# Mutating an antibody Fv against MsrA

The target is peptide methionine sulfoxide reductase MsrA from Neptunomonas.

Target sequence: MNQLATFAAGCFWTAEEKFSSLDGIQETIVGYMGGTVREPTYQDVCNHTTGHAEVVQITYDPEKISYEQLLSTFWEIHNPISNNQLEQDKSPQHRSIIFFHSDNQKIEAEQSKRLMEESRASSIISKIIPVTTFWNAEEEHQQYLAKHSIKNE

Starting Fv, numbered sequentially along each chain: VH: QVHLQQSGAELLRPGTSVKMSCKASGYTFDFSYWGWTKQRPGHGLEWIGDIMLLDGATNYNEKFKGKATLTADKSSSTAYMQFSSLTSEDSAIYYCARRTIPLRSRERQYYWGQGTSVTVSS VL: DIILTQDELSNPVTSGESVSISCRSSKSLLDDDGDSDLNWFLQRPGQSPQLLIYLPPNNASGVSDRFSGSGSGTDFTLEISRVKAEDVGVYYCQQYLGSPKTFGGGTKLEIK

Predicted complex (target, then binder):
Amino acid sequence: MNQLATFAAGCFWTAEEKFSSLDGIQETIVGYMGGTVREPTYQDVCNHTTGHAEVVQITYDPEKISYEQLLSTFWEIHNPISNNQLEQDKSPQHRSIIFFHSDNQKIEAEQSKRLMEESRASSIISKIIPVTTFWNAEEEHQQYLAKHSIKNE
Amino acid sequence: QVHLQQSGAELLRPGTSVKMSCKASGYTFDFSYWGWTKQRPGHGLEWIGDIMLLDGATNYNEKFKGKATLTADKSSSTAYMQFSSLTSEDSAIYYCARRTIPLRSRERQYYWGQGTSVTVSS
Amino acid sequence: DIILTQDELSNPVTSGESVSISCRSSKSLLDDDGDSDLNWFLQRPGQSPQLLIYLPPNNASGVSDRFSGSGSGTDFTLEISRVKAEDVGVYYCQQYLGSPKTFGGGTKLEIK
């Protein structure tokens, strides 16, 4: 049975490329989550008026890839330590969030964050919160880097 | 259970370098990091640095930047520490430790190797 | 650097007694989650360190409930009840709130 995972890890073009390349991923969709504005556009989110973050939502086969492995990729693709807070304040749509779909995901996310804090001897600024309404990003943003890599060749 | 096996004792000349190893047995890769600690008689324990196995990210004690280099090999579950420009003050026991959190548990796992004795003499 | 200060025990301890070991931090060790980022280790003679307490008051897996950690922020205590011969060694606190990670100077426990 396929499962869902949702991450905000900076620019969703880059995040989608990284997650979609993993074995066991059935589908990736980029979008917006965590704010209050309904039906936001990319421009609305970039204007910092919606409260949404850029997210990638991942459909995965738990027989082929674990949530732990997805968390591994999440932490690998960005560095959300406390000395980067200024960068997140400037581009809040690129902030670090793990949106959990279950209590098991919450537990695993919390433990992985704790380990990162111990190793860095620094606070990790990533938030761990329940999923909310997922708003699809415009089709032009889906698989953006794959589409533009082909275009550039 | 994780068991950490460190490389054997070293007798070295000043000005040379040494590379120590620390191999974990038992488990495949988890969320974990390796830490290295120096112990000289009369000086207690001194943290050198950590390496996150997942992404190779390092965090050094500033005192040891440029002196110590931490690396790791996921496939062999082995961490390495290289010390350069050895002096008599580098004579010590060097411990590696692996910190692992089983993600579905609040249990904390922190295992130490047996130590590598380094002696630097002319 | 965050300085951890541990007091010495003045005398060897009688087997079966309780003992308290202190660790004081120059800076609060409270993290953003309200936990104190402190470990307690025991190094027995000729052995490598062993984790006893993490994020006080939590005992590490397999550590006897004779060991009890308490305190928060800057003042921490390790309590050892019914001291046994196997408890002999040096007890270190370690903080990892800030870089560099630092250890206390150690508290040696001896039994008479």

All structures and outcomes here are computed predictions, untested by experiment.

## VH Ala57Ile and VL Asp33Tyr/Asp37Arg

Q: How does this variant compare with the starting design?

A: It is predicted to bind far more tightly and becomes the running best. VL Tyr33 gives up a salt bridge to target Arg114 but packs against it, and hydrogen-bonds to target Glu117, which the aspartate faced with like charge. VL Arg37 adds a salt bridge to that glutamate, while VH Ile57 only grazes the target. Better charge matching probably helps, though no mutation is tested alone.

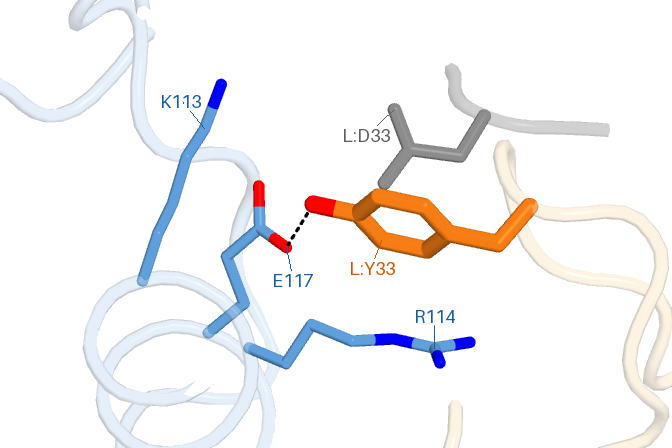
VL Asp33Tyr, old side chain gray and new orange, with target Lys113, Arg114 and Glu117 in blue. In every panel, a dashed line is a polar contact in that particular model; some don't hold up in repeat predictions, and the text doesn't count them.

## VH Leu54Tyr/Ile101Tyr/Pro102Gln

Q: What do two tyrosines and a glutamine do here?

A: The variant ranks worse than the running best. VH Tyr54 keeps target Ser72 but loses Trp75 and Met116, and VH Tyr101 keeps target Leu115 but loses Gln111. VH position 102 stays marginal. The smaller aliphatic side chains may fit these helices more closely.

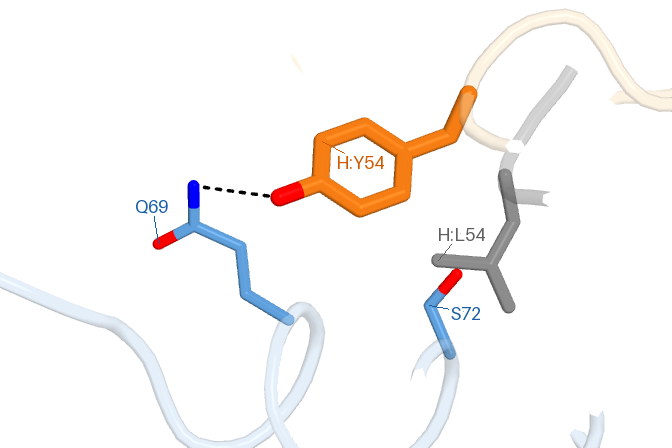
VH Leu54Tyr near target Gln69 and Ser72, with the old binder overlaid on the new pose.

## VH Tyr33Phe/Met52Phe/Ile101Val

Q: What follows from reshaping three side chains around target Leu115?

A: The mutations are predicted to improve binding and are carried forward. VH Phe52 retains methionine's contacts with target Leu115 and Met116 and adds Ser119. VH Phe33 releases target Leu115, and VH Val101 releases target Gln111. Meanwhile, the VL Arg37 salt bridge moves to target Glu118. The new ring plausibly covers the hydrophobic patch better, but the three mutations share the credit.

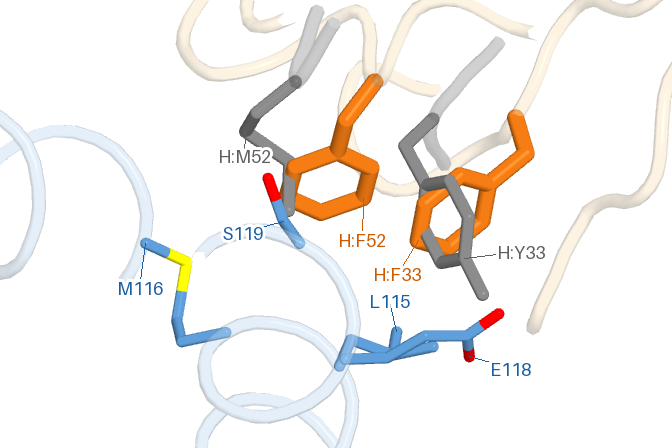
VH Tyr33Phe/Met52Phe with target Leu115, Met116, Glu118 and Ser119.

## VH Leu103Glu/Ser105Tyr

Q: How do glutamate and tyrosine fare in CDR-H3?

A: This pair ranks far worse. VH Leu103 lay against target Glu68, Glu108, Gln111 and Ser112, whereas glutamate finds no stable contact, probably repelled by the two acids. VH Tyr105 trades a backbone hydrogen bond to target Gln111 for packing against that residue and target Ile107.

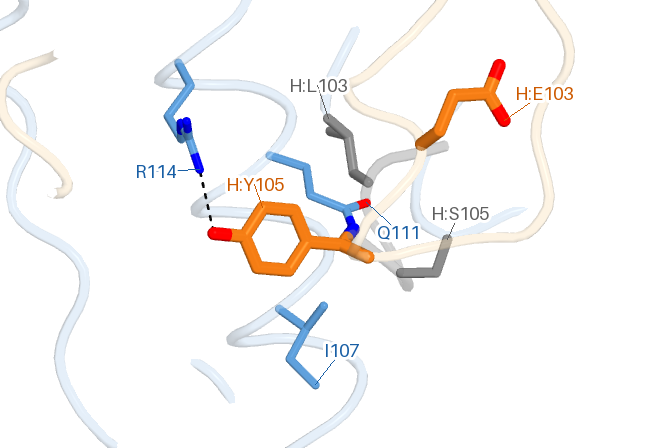
VH Leu103Glu/Ser105Tyr near target Ile107, Gln111 and Arg114, with the old binder overlaid on the new pose.

## VH Phe29Thr/Pro102Asp

Q: What happens when these two positions turn polar?

A: Binding is predicted to improve, making this the running best. VH Thr29 hydrogen-bonds to target Glu68, where phenylalanine only packed; a hydroxyl may suit that carboxylate better. VH Asp102 has no lasting contact, and proline had little. Elsewhere, framework VH Lys74 gains a salt bridge to target Glu76, so the benefit could be partly indirect.

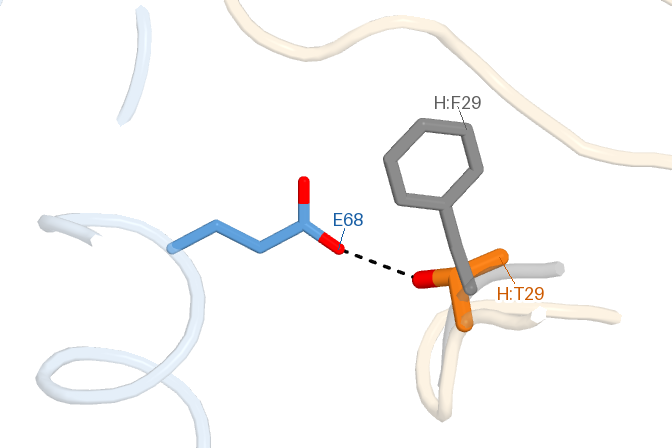
VH Phe29Thr beside target Glu68.

## VH Asp30Leu and VL Pro56Gly/Gly98Glu

Q: What comes of these mutations across three loops?

A: The variant ranks about the same and is not kept. VH Leu30 loses a hydrogen bond to target Ser72 but also removes a like charge near target Glu76, effects that may cancel. Neither VL position engages the target before or after.

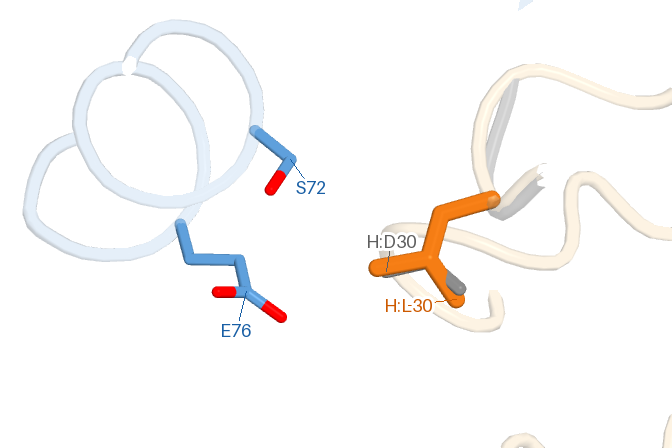
VH Asp30Leu with target Ser72 and Glu76.

## VH Asp55Asn/Arg106Gly and VL Tyr33Asp

Q: What if VH sheds two charges and VL regains an aspartate?

A: Weaker binding is predicted, and the pose shifts. VH Asn55 contacts target Glu76, abandoning aspartate's bonds to target Ser119 and Arg120. VH Gly106 scarcely reaches target Gln111, where arginine packed. VL Asp33 recovers its salt bridge to target Arg114 but again faces target Glu117. Any of these could contribute.

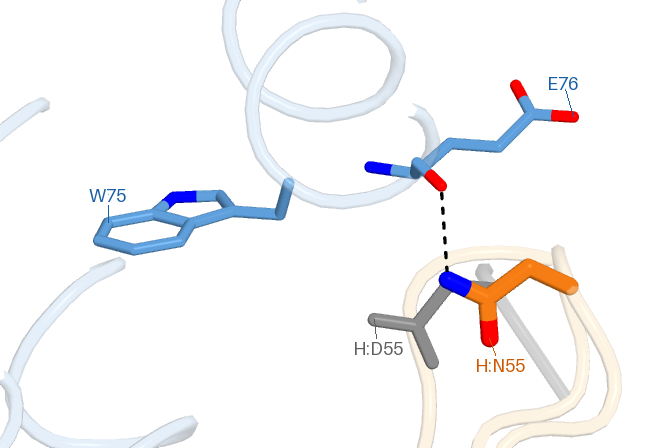
VH Asp55Asn near target Trp75 and Glu76, with the old binder overlaid on the new pose.

## VH Thr29Tyr/Ile57His/Arg99Tyr

Q: Where does a variant with three more rings rank?

A: It is roughly level with the running best, which stays. VH Tyr29 loses the hydrogen bond to target Glu68, and VH Tyr99 the salt bridge to target Glu118. VH His57 still rests on target Arg120 and adds a hydrogen bond to the backbone of target Ser119, perhaps compensating.

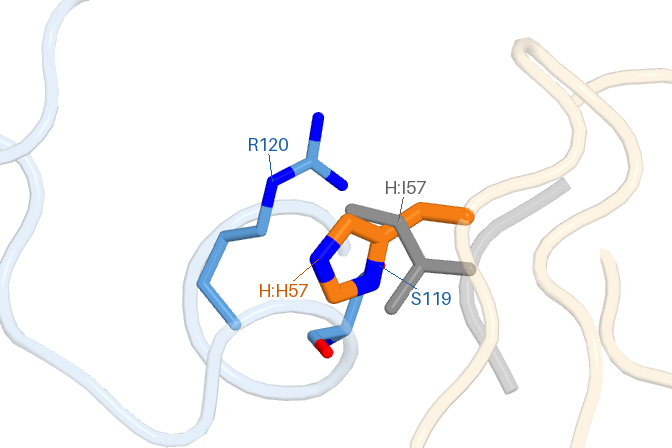
VH Ile57His with target Ser119 and Arg120.

## VH Arg99Ile and VL Tyr33Trp

Q: How does the Fv respond to isoleucine and tryptophan here?

A: Predicted binding hardly changes, and neither is adopted. VH Ile99 drops the salt bridge to target Glu118. VL Trp33 stays against target Arg114, exchanging a hydrogen bond to target Glu117 for contact with target Glu110. Replaced twice without clear cost, VH Arg99 appears dispensable.

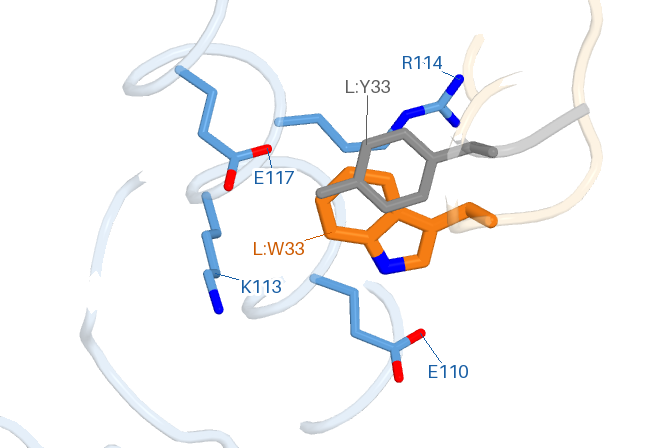
VL Tyr33Trp with target Glu110, Lys113, Arg114 and Glu117.

## VH Phe33Tyr/Phe52Leu/Arg108Ser

Q: What is the effect of replacing two phenylalanines and an arginine?

A: The variant is far inferior by the score. It cannot be placed reliably, so no new contacts explain this. The phenylalanines together covered target Leu115, Met116, Glu118 and Ser119, while VH Arg108 was peripheral. Since earlier designs accommodated VH Tyr33, the other mutations or the combination are likelier causes.

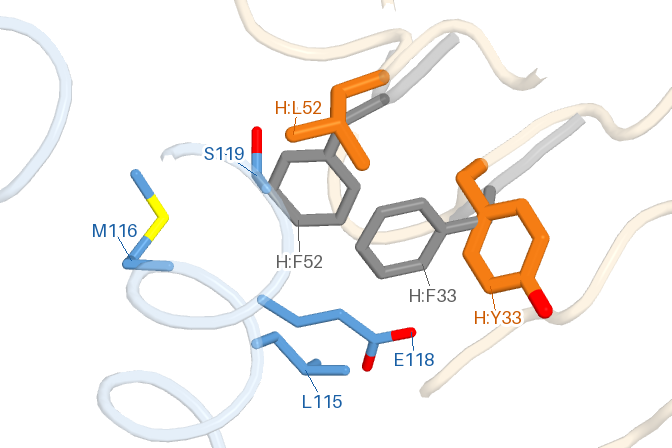
VH Phe33Tyr/Phe52Leu overlaid on the earlier pose, with target Leu115, Met116, Glu118 and Ser119.

## VH Arg104Ala and VL Tyr96Leu

Q: What does trimming these side chains do?

A: The ranking is essentially unchanged, and the running best stands. VH Ala104 loses arginine's hydrogen bond and packing with target Asn104 but still touches target Glu108. VL position 96 only brushes target Glu118 either way. These contacts seem to contribute little.

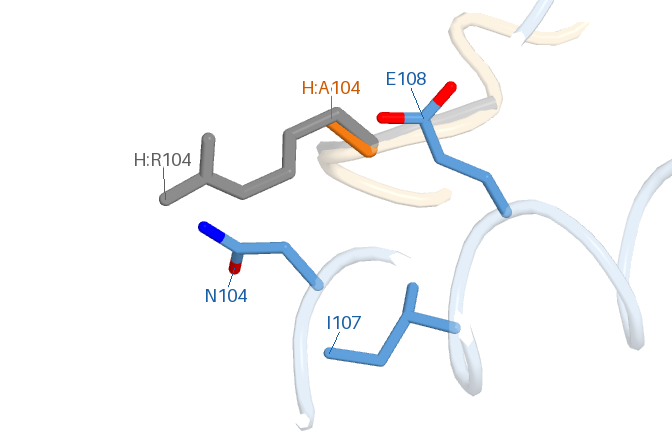
VH Arg104Ala with target Asn104, Ile107 and Glu108.

## VH Asp30Leu/Phe33Pro/Leu103Phe

Q: What if CDR-H1 takes leucine and proline, and CDR-H3 phenylalanine?

A: The combination is predicted to impair binding. In a different pose, VH Phe103 spreads over a patch including target Leu71, Trp75 and Leu115, previously covered by VH Phe31. VH Pro33 loses the packing against target Glu118 and Ser119, and VH Leu30 the hydrogen bond to target Ser72. Broader contact at one residue need not improve the whole interface.

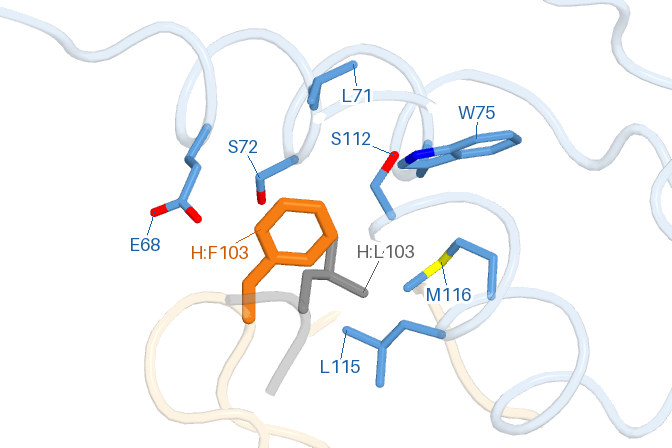
VH Leu103Phe near target Leu71, Trp75, Leu115 and Met116, with the old binder overlaid on the new pose.

## VH Tyr27Asn/Phe31Tyr/Phe52Ala

Q: How does replacing these three aromatics turn out?

A: Much weaker binding is predicted. VH Ala52 no longer reaches target Leu115 or Met116. VH Tyr31 gains hydrogen bonds to target Ser72 and the Glu68 backbone but loses target Trp75. VH position 27 had little contact to lose. Both variants removing VH Phe52 fare badly, suggesting, without isolating it, that its ring matters.

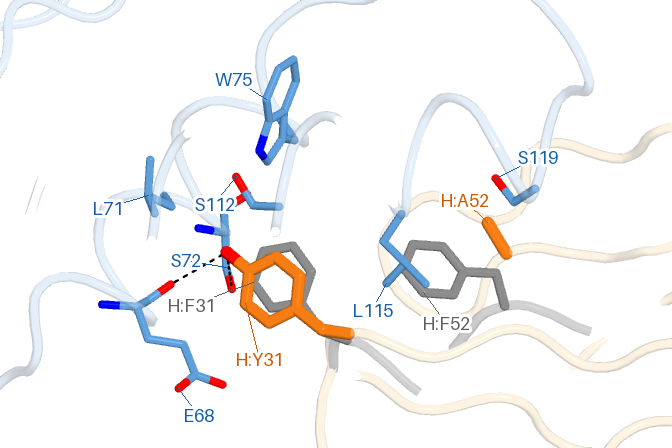
VH Phe31Tyr/Phe52Ala with target Glu68, Ser72, Trp75, Leu115 and Ser119.

## VH Asp55Ser and VL Arg37Tyr

Q: What results from neutralizing one charge on each chain?

A: The variant ranks far worse. Its pose is too uncertain to read contacts from. In the running best, VH Asp55 pairs with target Arg120 and VL Arg37 with target Glu118; losing both salt bridges is a plausible cause.

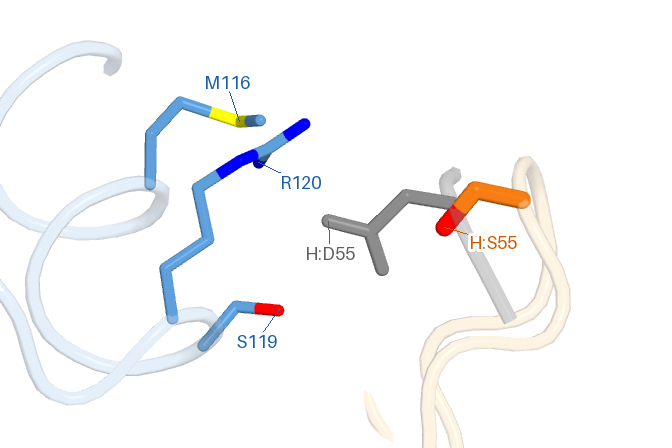
VH Asp55Ser overlaid on the earlier pose, with target Met116, Ser119 and Arg120.

## The final design and what the predictions favor

The overall best carries VH Phe29Thr/Tyr33Phe/Met52Phe/Ala57Ile/Ile101Val/Pro102Asp and VL Asp33Tyr/Asp37Arg. It ranks far better than the start, with a confidently predicted interface.

Final sequence: VH: QVHLQQSGAELLRPGTSVKMSCKASGYTTDFSFWGWTKQRPGHGLEWIGDIFLLDGITNYNEKFKGKATLTADKSSSTAYMQFSSLTSEDSAIYYCARRTVDLRSRERQYYWGQGTSVTVSS VL: DIILTQDELSNPVTSGESVSISCRSSKSLLDDYGDSRLNWFLQRPGQSPQLLIYLPPNNASGVSDRFSGSGSGTDFTLEISRVKAEDVGVYYCQQYLGSPKTFGGGTKLEIK

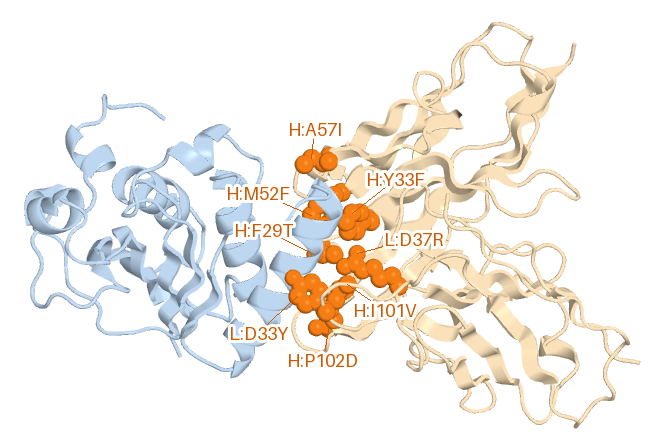
The final complex, target pale blue and binder pale orange, with mutated side chains as orange spheres.

The predictions favor a hydrophobic center: VH Phe31 and Phe52 over target Leu71, Trp75, Leu115 and Met116, flanked by VH Phe33 and aliphatic side chains at VH 54, 101 and 103. Around it they favor matched polar partners: VH Asp55 for target Arg120, VL Arg37 for target Glu118, VL Asp35 for target Arg114, and an aromatic at VL 33 against that arginine. VH 29, 99 and 104 appear more tolerant.

Although the mutations were only tested in groups, the predictions argue against shrinking VH 52, putting tyrosines at VH 54 and 101, neutralizing VH Asp55, or placing acids beside the target's glutamates at VH 103 and VL 33.